User: I want to understand the surface a nanobody covers on the cytochrome b5-like protein from Protostomia. It has greasy residues from several loops and strands, next to a helix carrying acidic side chains. What should a binder offer there? These are the starting sequences, numbered from one along each chain.
Target: MPLNEVKVPMKEYSREEVKKHCNQQDCWIIIDRQVYDVTQYLAEHPGGVDVILEYGGRDATAAFLQKGHSADAEEILSSYLIGSLRT
Starting nanobody: QVQLQESGGGLVQPGGSLRLSCAASGDLFRLISMGWYRQAPGHQRELVAVKYQFIYTEYTESVKGRFTISRDNARKMVYLQMNSLKPEDTAVYYCNANLPVGPVGSRDKEDYWGQGTQVTVSS

The predicted pose of the binder on its target:
């Protein structure tokens, strides 16, 4: 019986909690029901700041999927994951 | 920690098909990508296919149109459908998972590997 199959609960956030994080100094977004703290990312990517900041505190899934994506972009986003959305 | 277990390798004739499976267990929190690599005798391990969390998928040129990577997130599985197999595809195939390490926003990352499964395409 593999002990490494124990599921560790992810941190869960309500949409109400995420909504509070909606400015350049404190910005969270939701993509595919995952919650990302992208505050540092905004400072480093001025070309994308306007689009991301418009979705601060909100669900950016559609906008993210419509943009062209690179492996680097998805890798960077994964590094900012803080939890998942509560149902 | 993450553990990966491959299955589905074997001996096949040229033109045949195989489907490799990889079951992941452990904490896949912040998973960057899962993929398949292969290593033939006397060669370095090379990328075959990799699939990121959302859209990005990449294949090495020699397998494009013949191999398809897919994921089943609910079952924590990644698959490699290999069609139109050639003797040059003979190798040990390894499942890979890539995850960040360190604090939120760190670009440091770690690879996890399966034990490998032999695929032999004999003429």

Advisor: Everything here, the complexes as well as the rankings, comes from computation; nothing has been measured at the bench. In the starting model, all three binding loops of the nanobody touch the target. In CDR1, F29 lies against the target's M10, L81, I82 and G83. In CDR2, residues 52 to 56 run along the target's helix residues A71 and E74, with F54 and I55 reaching hydrophobic neighbours such as I31, F64 and L65. In CDR3, V104 covers the target's Y80 and I82, while K109 pairs its positive charge with the target's E75. This starting nanobody is the first reference.

User: Take Y52 in CDR2. What does the mutation Y52N do?

Advisor: Y52N is expected to be a much weaker binder, so the reference stays as it is. Y52 lies against the target's A71 and E74. With N52 the model no longer settles on one reliable placement, so no new contacts can be read from it. A likely reason is that asparagine, small and polar, cannot replace the broad contact surface of an aromatic ring.

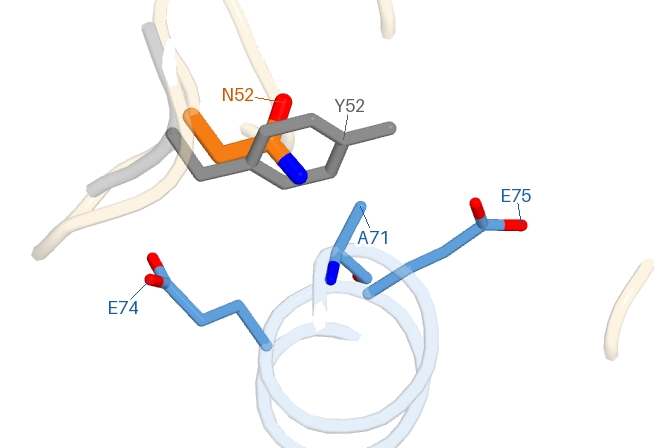
Close-up of Y52N, with the old side chain in gray, the new one in orange and the target's A71, E74 and E75 in blue. Dashes in these pictures mark polar contacts in a single prediction; the description keeps to bonds found in a majority of the models.

User: Next, I55L, also in CDR2. It swaps one greasy side chain for another of the same size.

Advisor: The I55L design is expected to bind about as well as the reference, which is kept. I55 touches the target's L65 and H69, and its backbone hydrogen-bonds to E74. L55 keeps L65 and the backbone bond but loses H69. The two side chains are equally hydrophobic, which probably explains why so little changes.

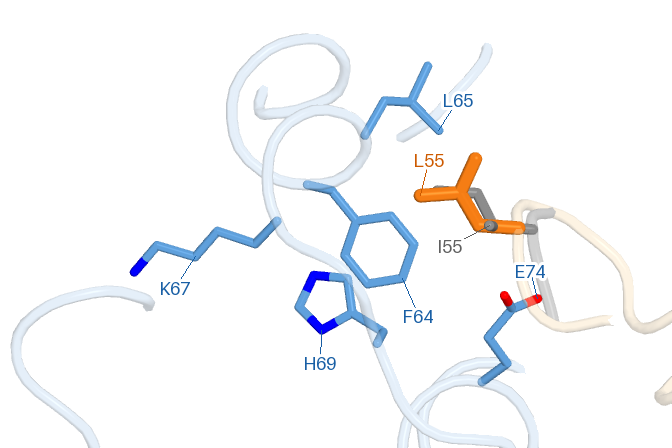
Close-up of I55L beside the target's F64, L65, H69 and E74.

User: What about F29W in CDR1, one aromatic residue for a larger one?

Advisor: F29W is expected to be a stronger binder, and it becomes the new reference. F29 rests on the target's M10, L81, I82 and G83. W29 keeps the first three and adds V8 and P9, though it gives up G83. Nearby, R30 moves its contact from L81 to V8, and the backbone hydrogen bond from L31 to S78 disappears. The larger aromatic surface of tryptophan probably suits this hydrophobic patch, enough to outweigh those losses.

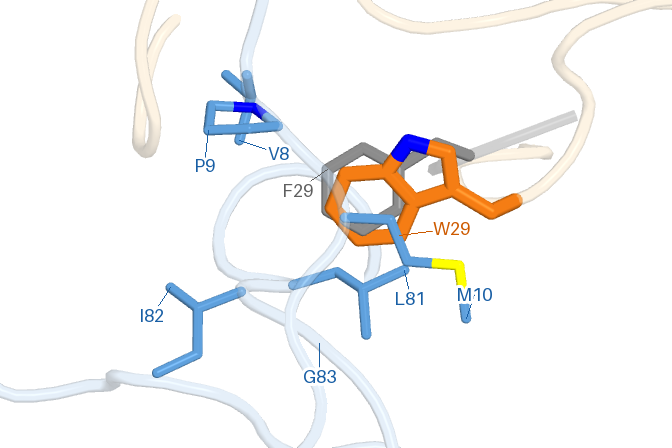
Close-up of F29W, the old binder laid onto the new pose, with the target's V8, P9, M10, L81, I82 and G83.

User: With W29 in place, consider the double mutation Y52F/Y56F. Both CDR2 tyrosines lose their hydroxyl groups but keep their rings.

Advisor: This design is expected to be a weaker binder than the reference, so both tyrosines stay. F52 still covers the target's A71 and E74. F56 keeps A71 and its backbone hydrogen bond to E74, but no longer touches S70. Losing two polar hydroxyls beside a partly polar stretch of helix may be the cause. Since the mutations came together, the predictions don't say which one matters more.

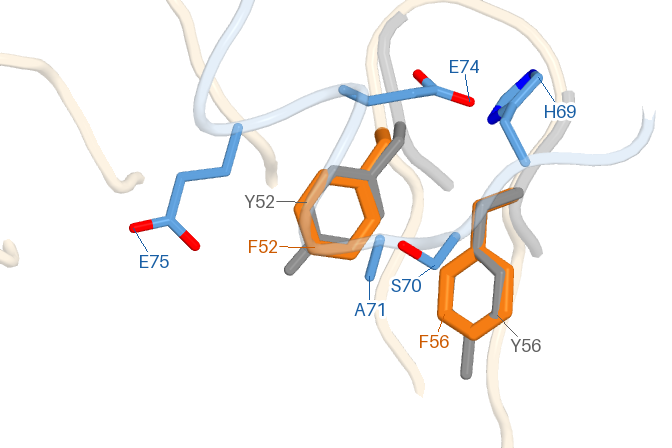
Close-up of Y52F/Y56F near the target's S70, A71, E74 and E75.

User: Now a pair spanning two loops: F54I in CDR2 and N98R in CDR3.

Advisor: Together, F54I/N98R is predicted to be a stronger binder, and both mutations are carried forward. F54 touches the target's I31, D32, F64, L65, E74 and L77. The smaller I54 keeps only I31, F64 and E74, along with the backbone hydrogen bond to E74. N98 has no steady contact with the target, whereas R98 forms a salt bridge with E75, taking over from K109, which loses its own. Y52 also gains a hydrogen bond to E75. Opposite charges meeting at E75 are a plausible source of the gain, but no design separates the two mutations, so neither can claim the credit.

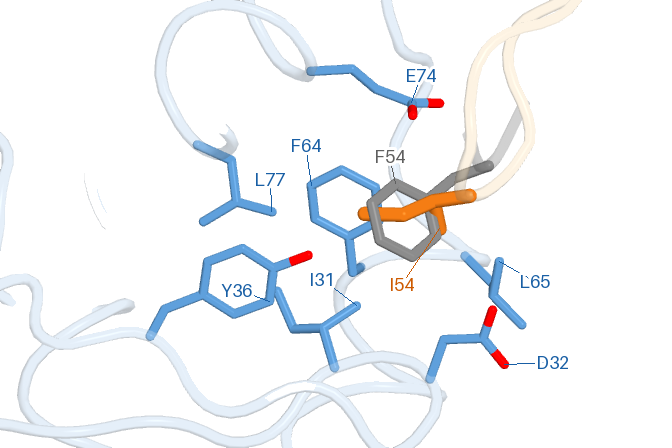
Close-up of F54I with the target's I31, D32, F64, L65, E74 and L77.

User: On that new reference, what happens with S106V in CDR3?

Advisor: No real change is expected from S106V, and the reference keeps its serine. S106 holds the target's S79 through a backbone hydrogen bond, and V106 does the same. Because the bond comes from the backbone, the side chain probably matters little. In this model V101 and G102 also pick up contacts with the target's L3, and P103 touches V6, but the ranking doesn't move with them.

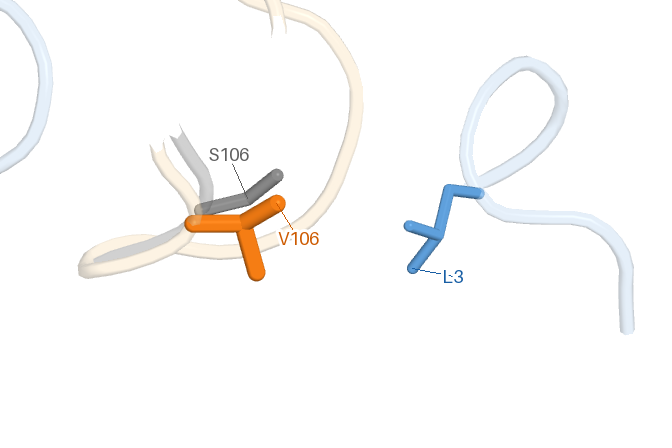
Close-up of S106V near the target's L3.

User: The same position can take a charge. Consider P103G/S106R.

Advisor: P103G/S106R is expected to bind about as strongly as the reference, so it isn't adopted. P103 sits only at the edge of the target's V6 and V8, and G103 keeps just a faint contact with V8. R106 retains the backbone hydrogen bond to S79. With so little side-chain contact at either position, there is probably not much to lose.

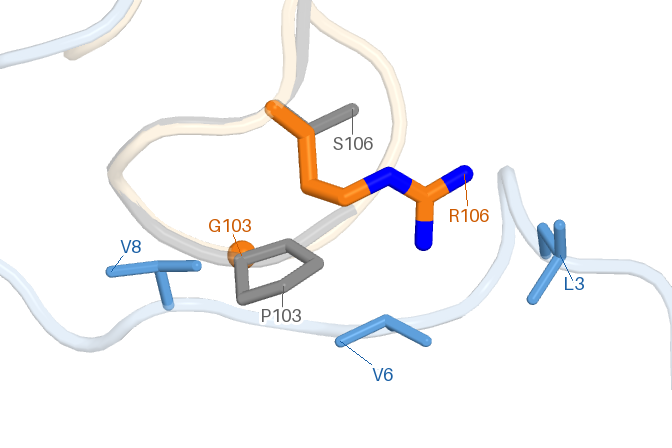
Close-up of P103G/S106R beside the target's L3, V6 and V8.

User: One residue earlier, what does G105R do?

Advisor: G105R, too, is predicted to be roughly level with the reference, which remains unchanged. G105 and the target's S79 share a backbone-to-backbone hydrogen bond. R105 loses it but forms a salt bridge with the target's D37. Contacts from I32 to E75, Y56 to H69 and V104 to Y80 also go, while R98 now lies against E75. The new charge pairing probably offsets what is lost.

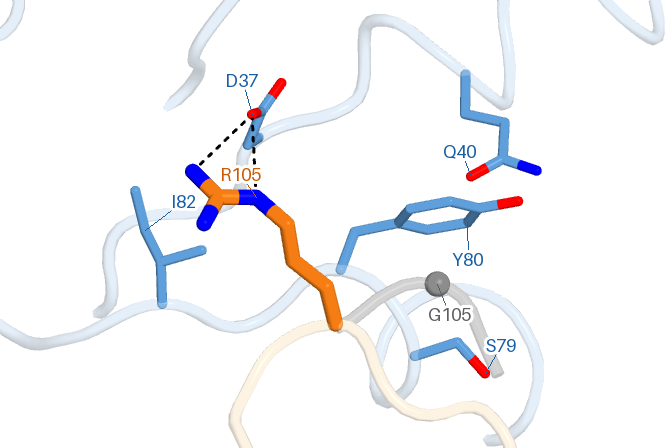
Close-up of G105R with the target's D37, Q40, S79, Y80 and I82.

User: Back to position 52. Y52I keeps a hydrophobic side chain but drops the ring.

Advisor: Y52I is expected to be a far weaker binder, and the reference holds on to its tyrosine. In the current reference Y52 covers the target's A71, E74 and E75 and hydrogen-bonds to E75. With I52 the model again fails to find a dependable placement, so the new contacts can't be described. Isoleucine is greasy but has neither the ring nor the hydroxyl, which suggests that hydrophobicity alone is not enough here.

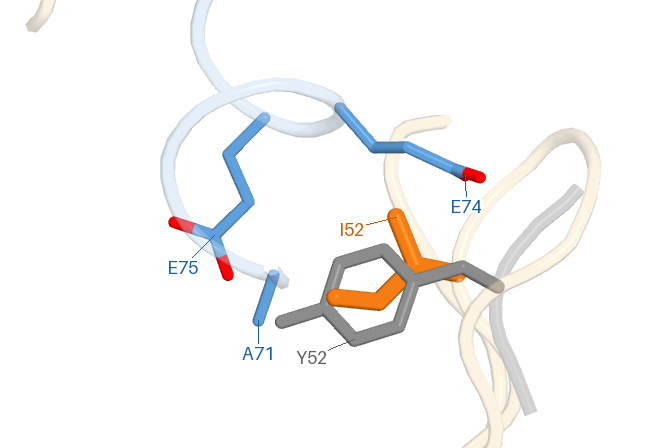
Close-up of Y52I near the target's A71, E74 and E75.

User: And Y52G, which removes the side chain altogether?

Advisor: That design is expected to be a weaker binder, so Y52 stays. G52 leaves only a marginal contact with the target's E74, and the hydrogen bond to E75 is gone. Y56 now touches E74, but both I55 and Y56 lose H69. The simplest inference is that glycine has no side chain with which to cover the helix.

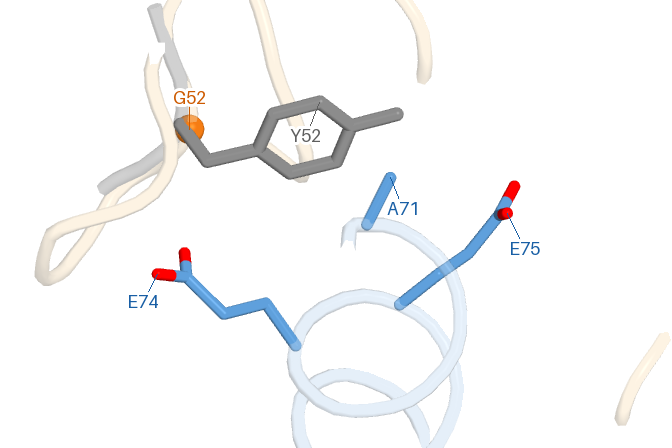
Close-up of Y52G beside the target's A71, E74 and E75.

User: Would W29F, returning CDR1 to its original residue, make a difference in this newer background?

Advisor: Yes: W29F is expected to be a weaker binder, and W29 is retained. W29 spans the target's V8, P9, M10, L81, I82 and G83, and its side chain hydrogen-bonds to the backbone of V8. F29 keeps only L81 and I82. R30 shifts from V8 to S78 and L81, which doesn't appear to compensate. Phenylalanine is smaller and has no polar group to make that hydrogen bond, which fits the earlier result at this position.

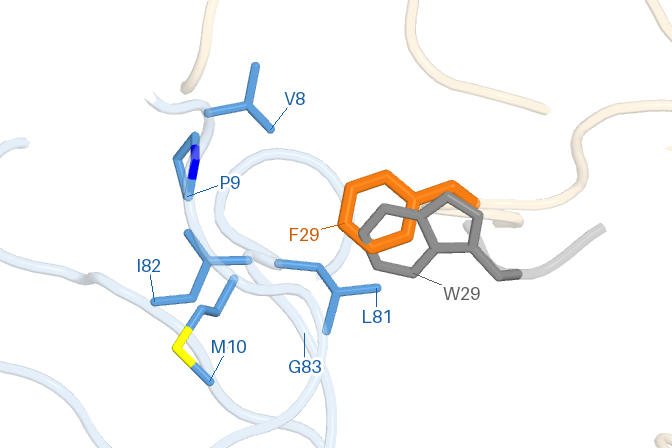
Close-up of W29F with the target's V8, P9, M10, L81, I82 and G83.

User: What about G102K, placing a long, charged side chain in CDR3?

Advisor: G102K is predicted to be a much weaker binder, so the glycine remains. G102 lies close to the target's V6 and V8 with only slight contact, and K102 makes no lasting contact at all. The damage also reaches CDR1, where W29 loses V8, including the hydrogen bond to its backbone, and P9. A bulky positive charge is probably a poor fit beside these hydrophobic residues.

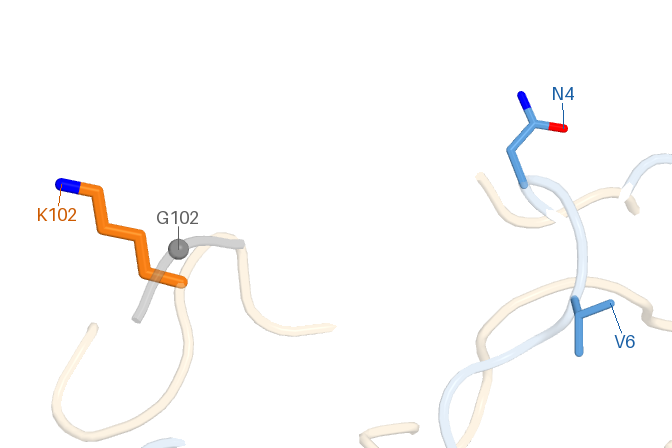
Close-up of G102K near the target's N4 and V6.

User: Y112L lies near the end of CDR3. What does it do?

Advisor: Y112L is expected to be a weaker binder, and the reference is unchanged. Neither Y112 nor L112 has a steady contact with the target. Elsewhere, K109 loses its hydrogen bond to the target's S79, while R107 gains contact with I76. These shifts don't clearly explain the result, so the cause stays open.

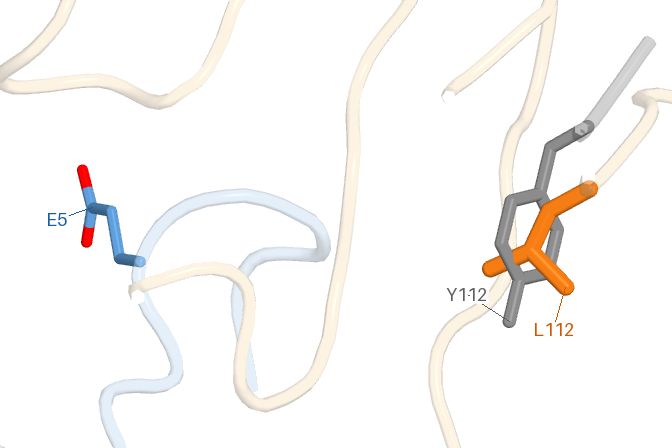
Close-up of Y112L with the target's E5.

User: And D108V, an acidic CDR3 residue turned hydrophobic?

Advisor: D108V is expected to be a stronger binder and becomes the new reference, alongside W29, I54 and R98. D108 has no steady contact with the target, whereas V108 lies against L3. V101 also reaches L3, G102 forms a backbone-to-backbone hydrogen bond with it, and R98 adds contact with E75. Valine's hydrophobic side chain probably suits leucine better than a charged aspartate does.

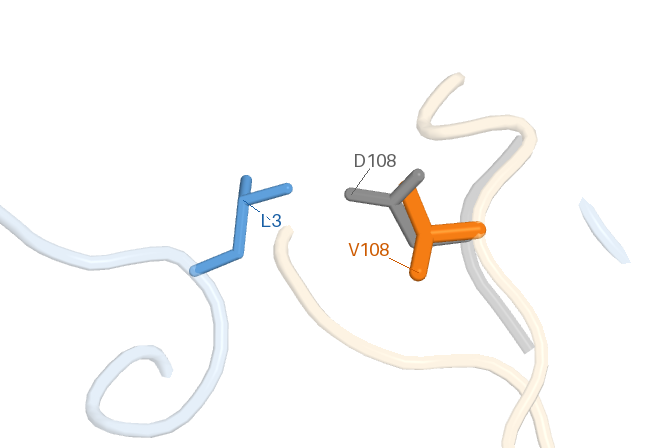
Close-up of D108V beside the target's L3.

User: On this reference, consider I54H/K109Q, which makes one CDR2 residue more polar and removes a CDR3 charge.

Advisor: The pair is expected to be a weaker binder, and neither mutation is kept. H54 holds the target's I31, F64 and E74, and even adds contact with D32 and hydrogen bonds to D32, Q34 and Y36. Q109, however, only grazes E75 and loses K109's hydrogen bond to S79. The backbone hydrogen bonds from Q53 to E74 and from S106 to S79 vanish as well. Losing the positive charge near E75 may contribute, but the two mutations can't be separated here.

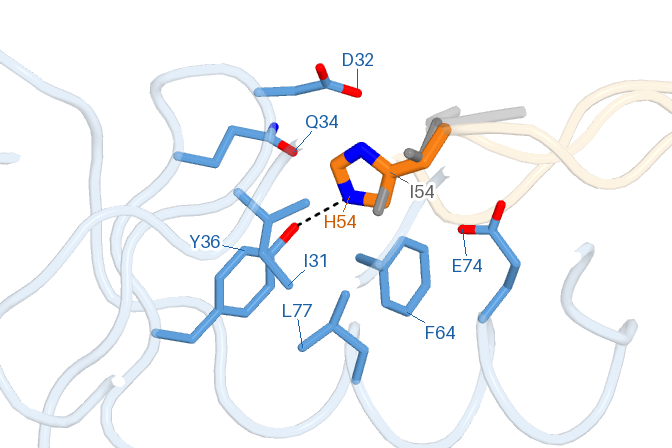
Close-up of I54H with the target's I31, D32, Q34, Y36, F64 and E74.

User: Then take position 109 alone, with the charge reversed: K109E.

Advisor: K109E is expected to be a weaker binder, so K109 stays. K109 lies against the target's E75 and hydrogen-bonds to S79; E109 has no steady contact with either. W29 loses G83, R98 loses its packing against E75, and S106 loses its backbone bond to S79, while V104 gains V8. Like charges repel, so a glutamate facing E75 is a likely problem.

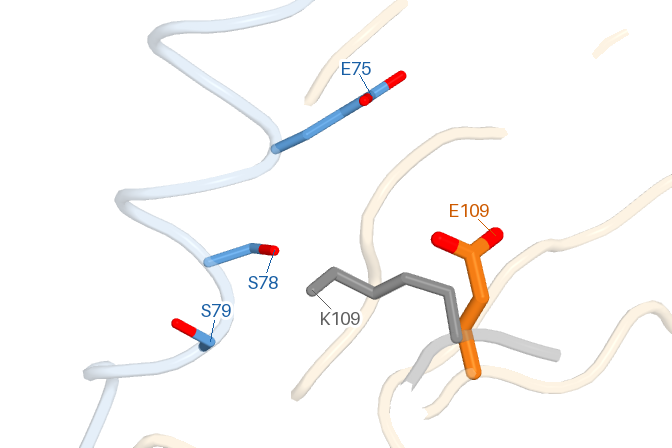
Close-up of K109E near the target's E75, S78 and S79.

User: Which design comes out best overall, and how does it compare with the start?

Advisor: The best is the reference carrying F29W/F54I/N98R/D108V, and it is expected to be a far stronger binder than the starting nanobody. Whether it truly binds is unknown.
Best design: QVQLQESGGGLVQPGGSLRLSCAASGDLWRLISMGWYRQAPGHQRELVAVKYQIIYTEYTESVKGRFTISRDNARKMVYLQMNSLKPEDTAVYYCNARLPVGPVGSRVKEDYWGQGTQVTVSS

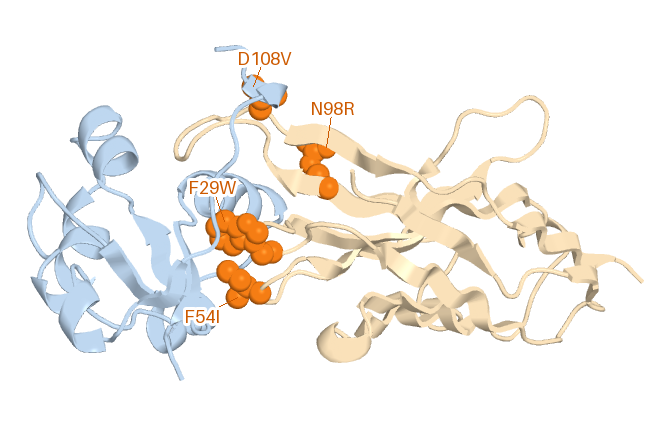
The whole complex, target in pale blue and binder in pale orange, with the mutated side chains W29, I54, R98 and V108 as orange spheres.

User: So what does this target want from a binder?

Advisor: The predictions favor a large aromatic residue at 29, with tryptophan ahead of phenylalanine in both backgrounds, because it covers the target's hydrophobic patch from V8 to M10 and on to L81 and I82. They favor tyrosine at 52, over the target's A71, E74 and E75: asparagine, isoleucine and glycine all fare worse. Phenylalanine was tried there only together with Y56F, so the value of each hydroxyl is uncertain.

At 55, a hydrophobic side chain facing L65 is what counts, and isoleucine or leucine will do. Isoleucine at 54 and arginine at 98 look good as a pair, but their separate shares are unknown. The acidic E75 appears to welcome positive charge, from R98 and from K109. Position 108 favors a hydrophobic valine against L3.

Positions 103, 105 and 106 tolerate the changes tried, so they are reasonable places to vary a design. What the predictions advise against is lysine at 102, a negative charge at 109, and giving up the aromatic ring at 52. Keeping Y112 is also favored, though its contacts don't show why.